Target, small ribosomal subunit protein bS6: MPISPQGGEKMLKYEVMVILDAALEEAQKESTIEAVKGIIAQDGEVSNVDVWGTRKLAYPIQKKREGYYAVIEFTASPELPKELDRRLKISENVMRHMIVKKDEK

Starting nanobody, numbered sequentially along the chain: ELQLVESGGGLVQAGGSLTVSCAASGFTLSDFFSGWSRQAPGKERELVAAIEPGGTTLYADTVKGRFTISRDNAKNTLYLQMNSLKPEDTAMYYCAKYEQEGFLWETYWGQGTQVTVSG

Predicted structure:
Amino acid sequence: MPISPQGGEKMLKYEVMVILDAALEEAQKESTIEAVKGIIAQDGEVSNVDVWGTRKLAYPIQKKREGYYAVIEFTASPELPKELDRRLKISENVMRHMIVKKDEK
Amino acid sequence: ELQLVESGGGLVQAGGSLTVSCAASGFTLSDFFSGWSRQAPGKERELVAAIEPGGTTLYADTVKGRFTISRDNAKNTLYLQMNSLKPEDTAMYYCAKYEQEGFLWETYWGQGTQVTVSG
């Protein structure tokens, strides 16, 4: 019965950069990225995934000096990014994330 | 008033070089994560290079080894030196400042400078 935000709300453009543990197996890196896309699909749509690969970290995260970078572009209701942030904070394979709002040019 | 003003774009032949600049005013550029994004016709804007307040640089794989981001703190200006340019580098190039507001990062954009690579 509740009206979905989609019915009365504009979809906005976002980007999330995720940094995974570079030591993960390739299949785990792929499944982690797919899991992130699955979270977004709950109330949004992924438009692009750009894998930047392994990079040295400017500052160690969890004593790691390298991270596997991927950038996911998506559109979503304004409420989705809060849930995405919550889910990524508790993901064991995601060491850091950065959600960027891209609208407003 | 916060402003980002890009300049230095133009027409260049494939294999050539070009430097674009971004003059920042109203804030200290080195206090923020900043970078360059590009948007080709009919495509979404994509981040190609970034520089952290501490000076660490990041590059998309498509430009790594060819592009160099740098910052002149005295001039409060961000640069992107582009070498070995390819037609697929043709895009509007935007300077950006990123600022964290709660769990989101807000992006502040310049108006862009066009880079066209013929070839």

Every structure and every effect on binding described here is a model's prediction, presumably a reasonable guess but never measured.

## Design 1

F103->T + E106->W, both in the nanobody's CDR3, came out far behind the starting design in the prediction. F103 had rested against a target helix at P81, K82 and D85, while E106 only grazed the target's K101. The variant could not be placed reliably on the target, and neither edit could be blamed alone. The starting design remained the parent, the base for further edits.

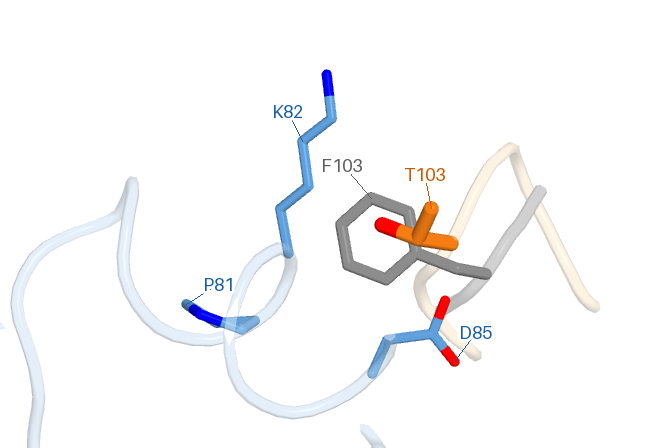
F103->T beside target P81, K82 and D85, with the old side chain in gray, the new one in orange and target residues in blue. Here and below, any dashes link polar atoms that lie close in one sampled model; the text follows the consensus of the predictions, so the two can differ.

## Design 2

The CDR3 pair Y98->I + F103->Y fell behind the parent in the prediction. The binder's Y98 had lain against M98 and V100 on a target strand. Losing that ring may have cost more than adding a hydroxyl at 103, but the modelled complex was too uncertain to tell.

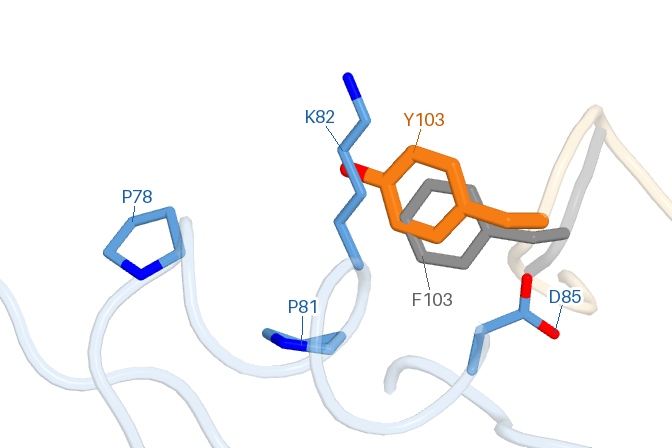
F103->Y with target P78, P81, K82 and D85.

## Design 3

With F103->V + L104->V, the prediction was about level, and the parent stayed. V103 met the same helix residues as phenylalanine had. At binder position 104, valine kept target Y14 and traded I99 for P81 and K101. Binder E46 also ceased to sit near the like-charged target D50. Smaller hydrophobic side chains thus seemed tolerable here as a pair.

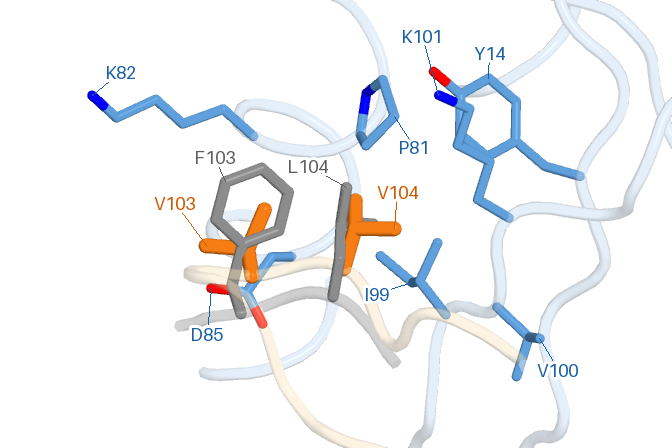
F103->V + L104->V among target Y14, P81, K82, D85, I99 and K101.

## Design 4

L104->W + E106->Y came out behind in the prediction. The parent's L104 had nestled against target Y14 and I99, where tryptophan may have been too bulky. That remained a guess, since two residues grew at once and no dependable binding arrangement emerged.

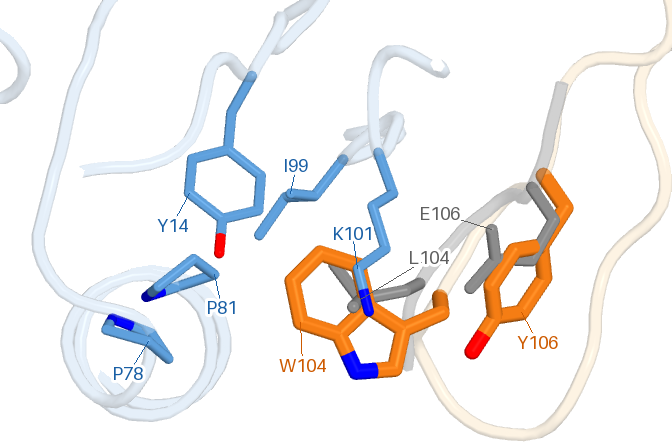
L104->W + E106->Y near target Y14, P81, I99 and K101.

## Design 5

A single CDR2 edit, Y59->Q, moved ahead in the prediction and gave the new parent. Both residues made a backbone hydrogen bond to target R55, an interaction that needs no particular side chain at 59. The contacts did not explain the gain.

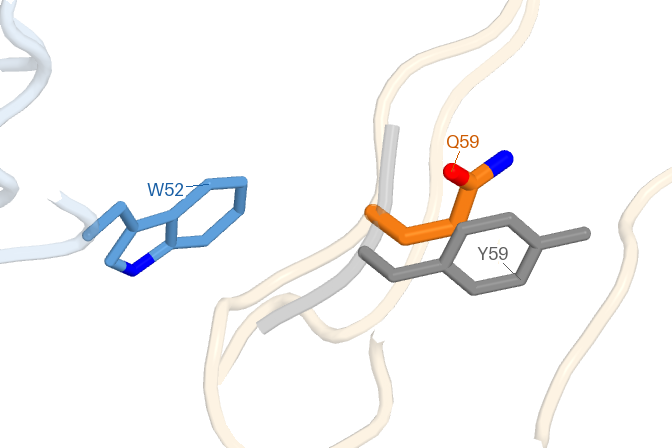
Y59->Q shown with target W52.

## Design 6

The prediction put L104->Y + W105->M behind the parent. Binder W105 had covered target M98, I99 and V100, and its backbone had hydrogen-bonded to the backbone of I99 and K101. Methionine kept those bonds but lost the packing against I99, while Y104 exchanged target Y14 for K101. Binder Y98 and F103 also lost touch with target M98 and P81, respectively, suggesting a looser fit along CDR3.

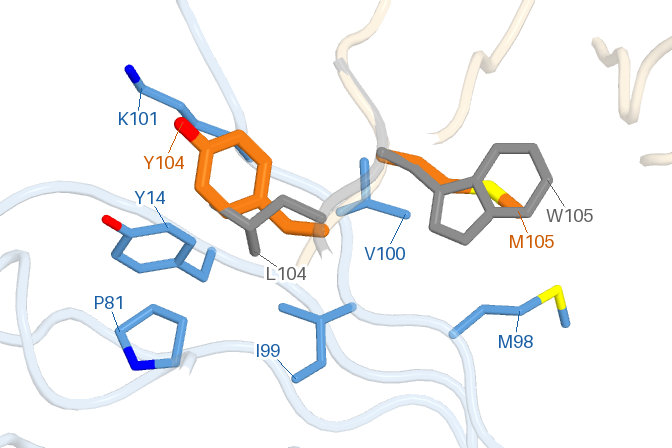
L104->Y + W105->M facing target Y14, P81 and M98 through K101.

## Design 7

E106->Y on its own came out ahead in the prediction and was carried forward. Glutamate had only brushed target K101, whereas tyrosine settled against it, plausibly because a ring suits lysine's long hydrocarbon stem. Elsewhere, binder F33 reached target M17 and binder E52 hydrogen-bonded to target Y69. Binder E46 parted from target D50, and T56 from target A58. In hindsight, L104->W was the likelier liability in design 4.

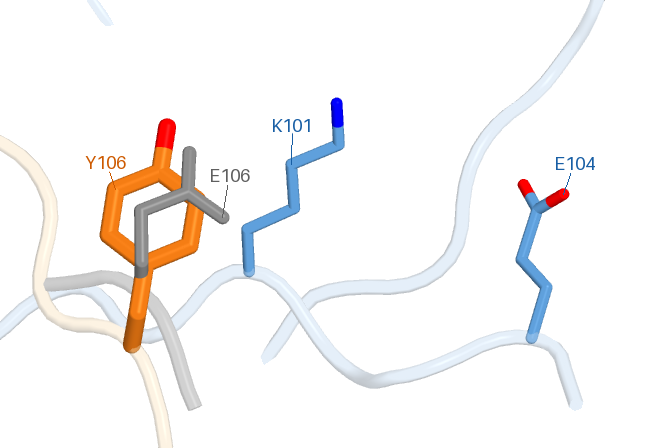
E106->Y next to target K101 and E104.

## Design 8

F103->Y + T107->P finished ahead in the prediction, and both edits entered the parent. Y103 kept the helix contacts with target P81, K82 and D85, now offering a hydroxyl to that partly charged surface. P107 pressed against target V100, which threonine had only skimmed, and may also have stiffened the loop. The two contributions could not be separated.

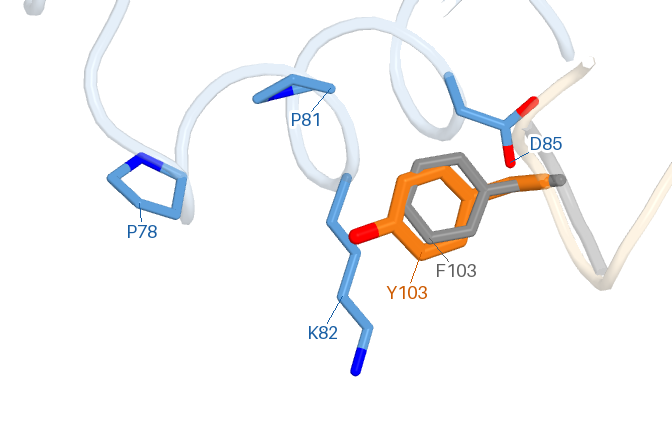
F103->Y alongside target P78, P81, K82 and D85.

## Design 9

Y106->D left the design behind its parent in the prediction. The short aspartate hardly reached target K101, and binder P107 came away from target V100. New salt bridges, from binder E44 to target K102 and binder R45 to target D103, did not compensate. As in design 7, packing against K101 appeared to matter more than offering it an opposite charge.

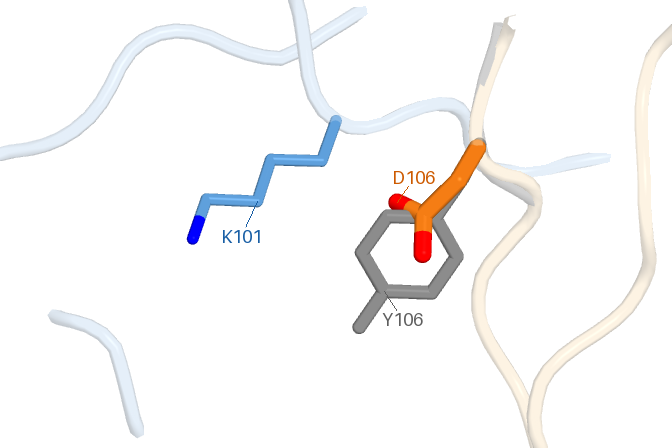
Y106->D beside target K101.

## Design 10

F33->Y + Q59->I, in CDR1 and CDR2, came out behind in the prediction. F33 had touched target M17 and M98, but tyrosine retained only M98. I59 preserved the backbone bond to target R55. A hydroxyl may suit the greasy methionine patch poorly, although the edit at 59 could also have contributed.

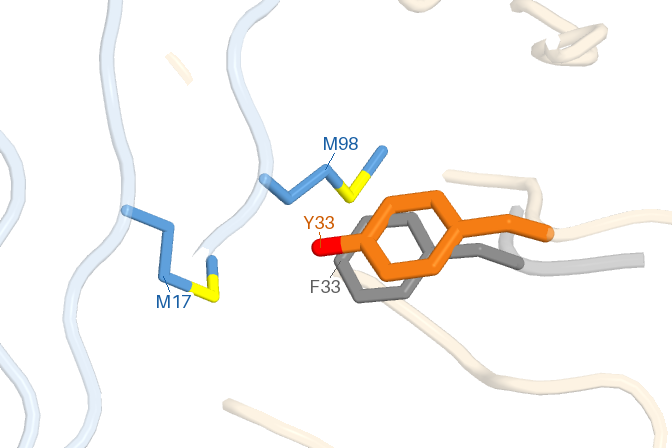
F33->Y with target M17 and M98.

## Design 11

The prediction placed F33->V behind the parent. Valine held on to target M98 but not M17, and the hydrogen bond from binder E52 to target Y69 disappeared. This single edit suggested that position 33 needed the reach of phenylalanine to span both methionines.

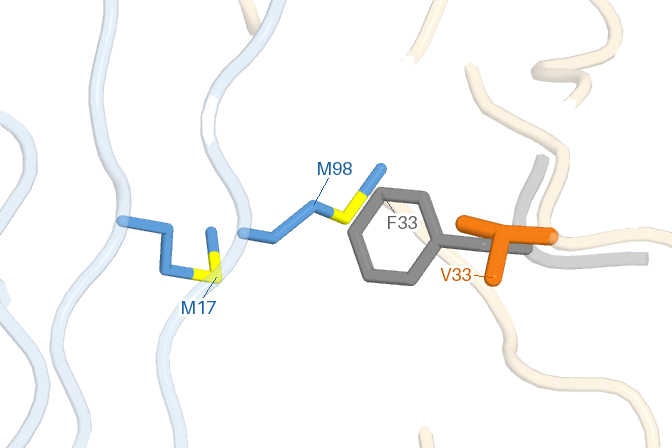
F33->V near target M17 and M98.

## Design 12

L104->F ended up behind in the prediction. In this parent, leucine contacted target I99 and K101. Phenylalanine kept both and added Y14 and P81, but binder P107 slipped off target V100. Touching more residues was no guarantee of a better fit, perhaps because the larger ring shifted the rest of the loop.

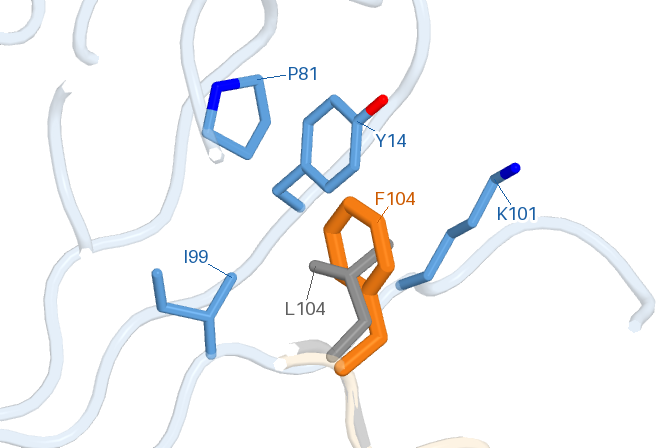
L104->F among target Y14, P81, I99 and K101.

## Design 13

T57->Q + Y103->H, in CDR2 and CDR3, came out ahead in the prediction and became the parent. Position 57 stayed at the fringe of target R55, and H103 met the same helix residues as tyrosine. Binder L104 regained target Y14, while P107 eased off target V100 and R45 lost a backbone hydrogen bond to target K102. A compact polar ring may suit the target's charged K82 and D85, but neither edit was tested alone.

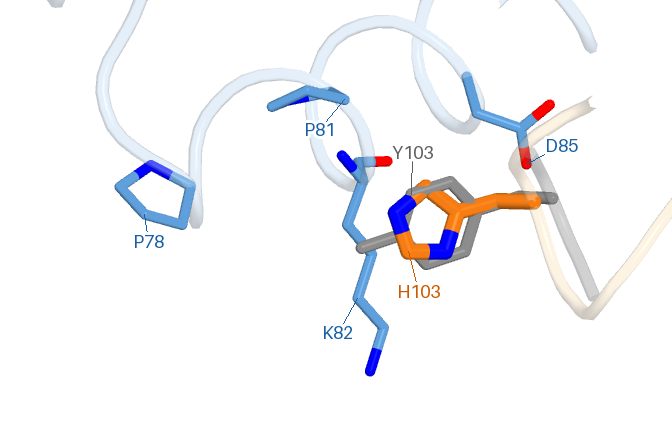
Y103->H against target P78, P81, K82 and D85.

## Design 14

Y98->V + L104->K dropped far behind in the prediction. The parent's Y98 had covered target M98 and V100, and its L104 sat among target Y14, P81, I99 and K101. No trustworthy complex was obtained for the variant. Removing the ring and placing a positive charge in a largely hydrophobic site beside K101 were both plausible costs.

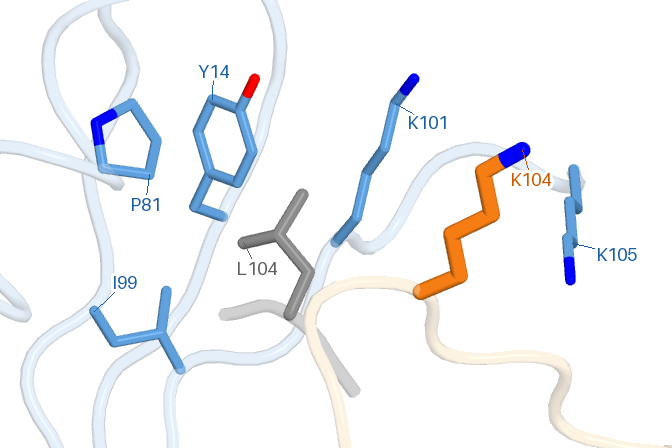
L104->K, superimposed on the parent's pose, with target Y14, P81, I99 and K101.

## Design 15

With F33->P + P107->H, the design came out far behind in the prediction. P33 kept target M98 but lost M17, and proline may also have distorted CDR1. H107 leaned on target K102, where the parent's proline had lightly touched V100 and K101. Framework E44 also stopped packing against target K13, so the disturbance extended beyond the edited loops.

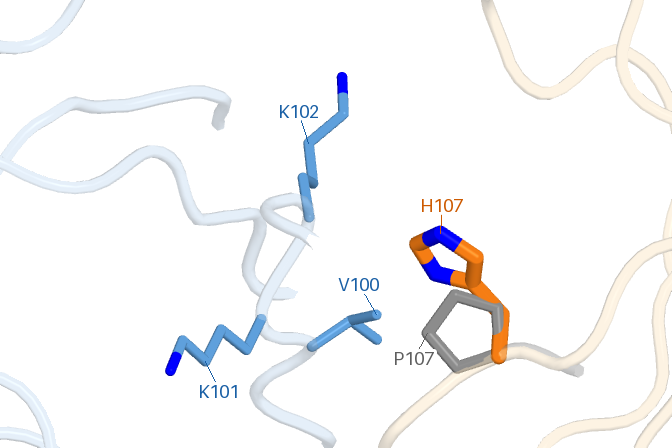
P107->H near target V100, K101 and K102.

## Design 16

W105->Y ran roughly even with the parent in the prediction and was not kept. Tyrosine reproduced the packing on target M98, I99 and V100, along with the backbone bonds to I99 and K101. A different aromatic ring apparently covered this strand about as well.

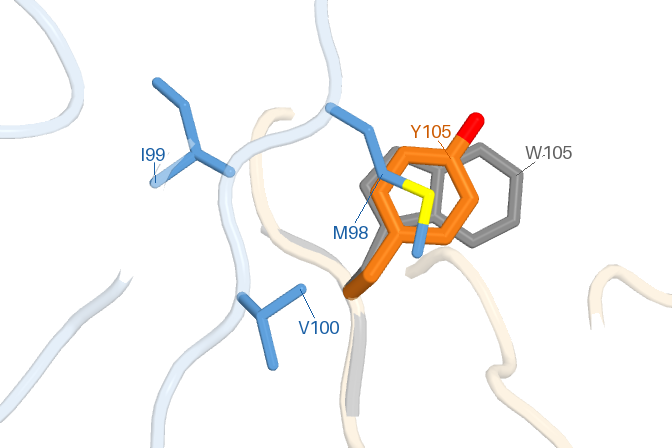
W105->Y over target M98, I99 and V100.

## Design 17

The prediction set H103->L + W105->R far behind the parent. H103 had faced the target helix and W105 the strand around I99, and the variant found no convincing placement. Since valine had been tolerated at 103 in design 3, arginine on the hydrophobic strand was the stronger suspect, though an unproven one.

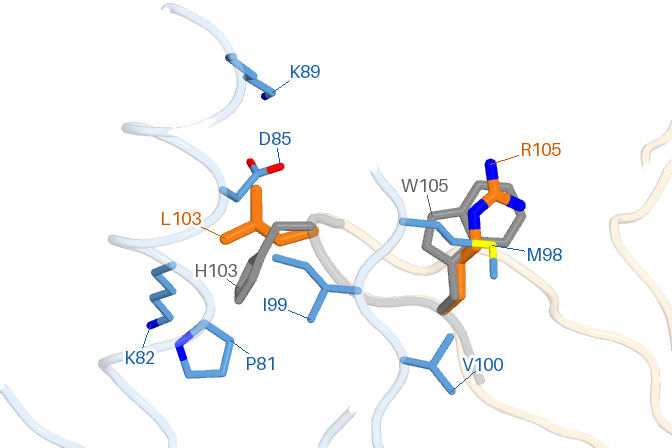
H103->L + W105->R with target P81, K82, D85, M98, I99 and V100.

## Design 18

Y106->M + P107->D landed far behind in the prediction. Methionine still lay against target K101, and framework W109 picked up target K105. D107, however, sat against the target's D103, bringing two negative charges together. That repulsion probably hurt, and losing the tyrosine ring or proline's rigidity may have added to it.

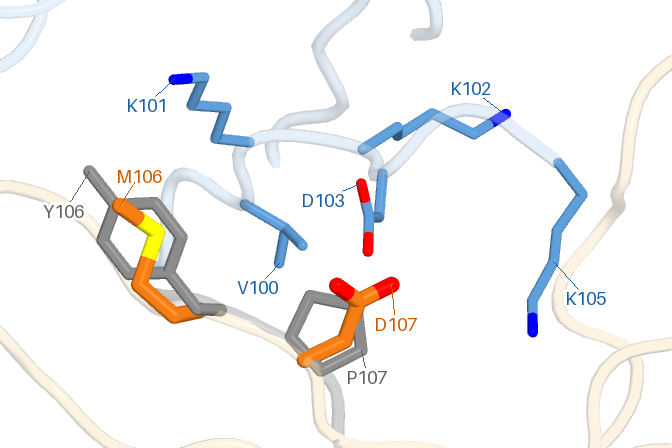
Y106->M + P107->D along target V100, K101, K102 and D103.

## Design 19

E101->D in CDR3 came out about level in the prediction, so the parent was retained. Neither acid made a lasting contact with the target, which was consistent with shortening the side chain having little effect.

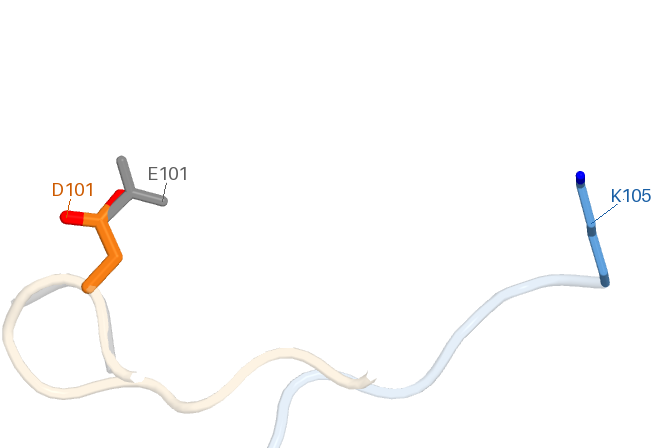
E101->D shown with target K105.

## What the predictions favored

Design 13 was the best of the series, far ahead of the start in the prediction. It carried T57->Q + Y59->Q + F103->H + E106->Y + T107->P.

Its sequence: ELQLVESGGGLVQAGGSLTVSCAASGFTLSDFFSGWSRQAPGKERELVAAIEPGGTQLQADTVKGRFTISRDNAKNTLYLQMNSLKPEDTAMYYCAKYEQEGHLWYPYWGQGTQVTVSG

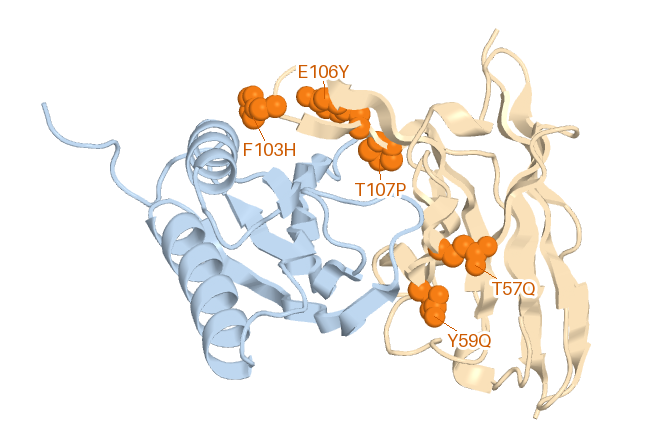
The whole final complex, with the target in pale blue, the binder in pale orange and side chains that differ from the start as orange spheres.

In this confidently modelled interface, CDR3 ran along the target strand from M98 to K101, paired with it through the backbone of binder residue 105. The predictions favored tryptophan or tyrosine there, tyrosine at 106 against target K101, and a modest aliphatic side chain such as leucine at 104. They also favored keeping Y98, although it was only replaced alongside other edits. Position 103, on the target helix, was more permissive. Histidine there and proline at 107 each advanced as half of a pair.

Outside CDR3, the predictions favored phenylalanine at 33 to bridge target M17 and M98, and glutamine at 59 for reasons the contacts did not reveal. Binder L47, L58 and A60 lay against target W52, binder E52 hydrogen-bonded to target Y69, and binder E44 formed a salt bridge with target K13, though none of these was varied.

The computed results argued against aromatic bulk at 104, an acid at 106 and a small side chain at 33. With less certainty, because those edits came in pairs, they also argued against a positive charge at 104 or 105 and a negative charge at 107 beside the target's D103.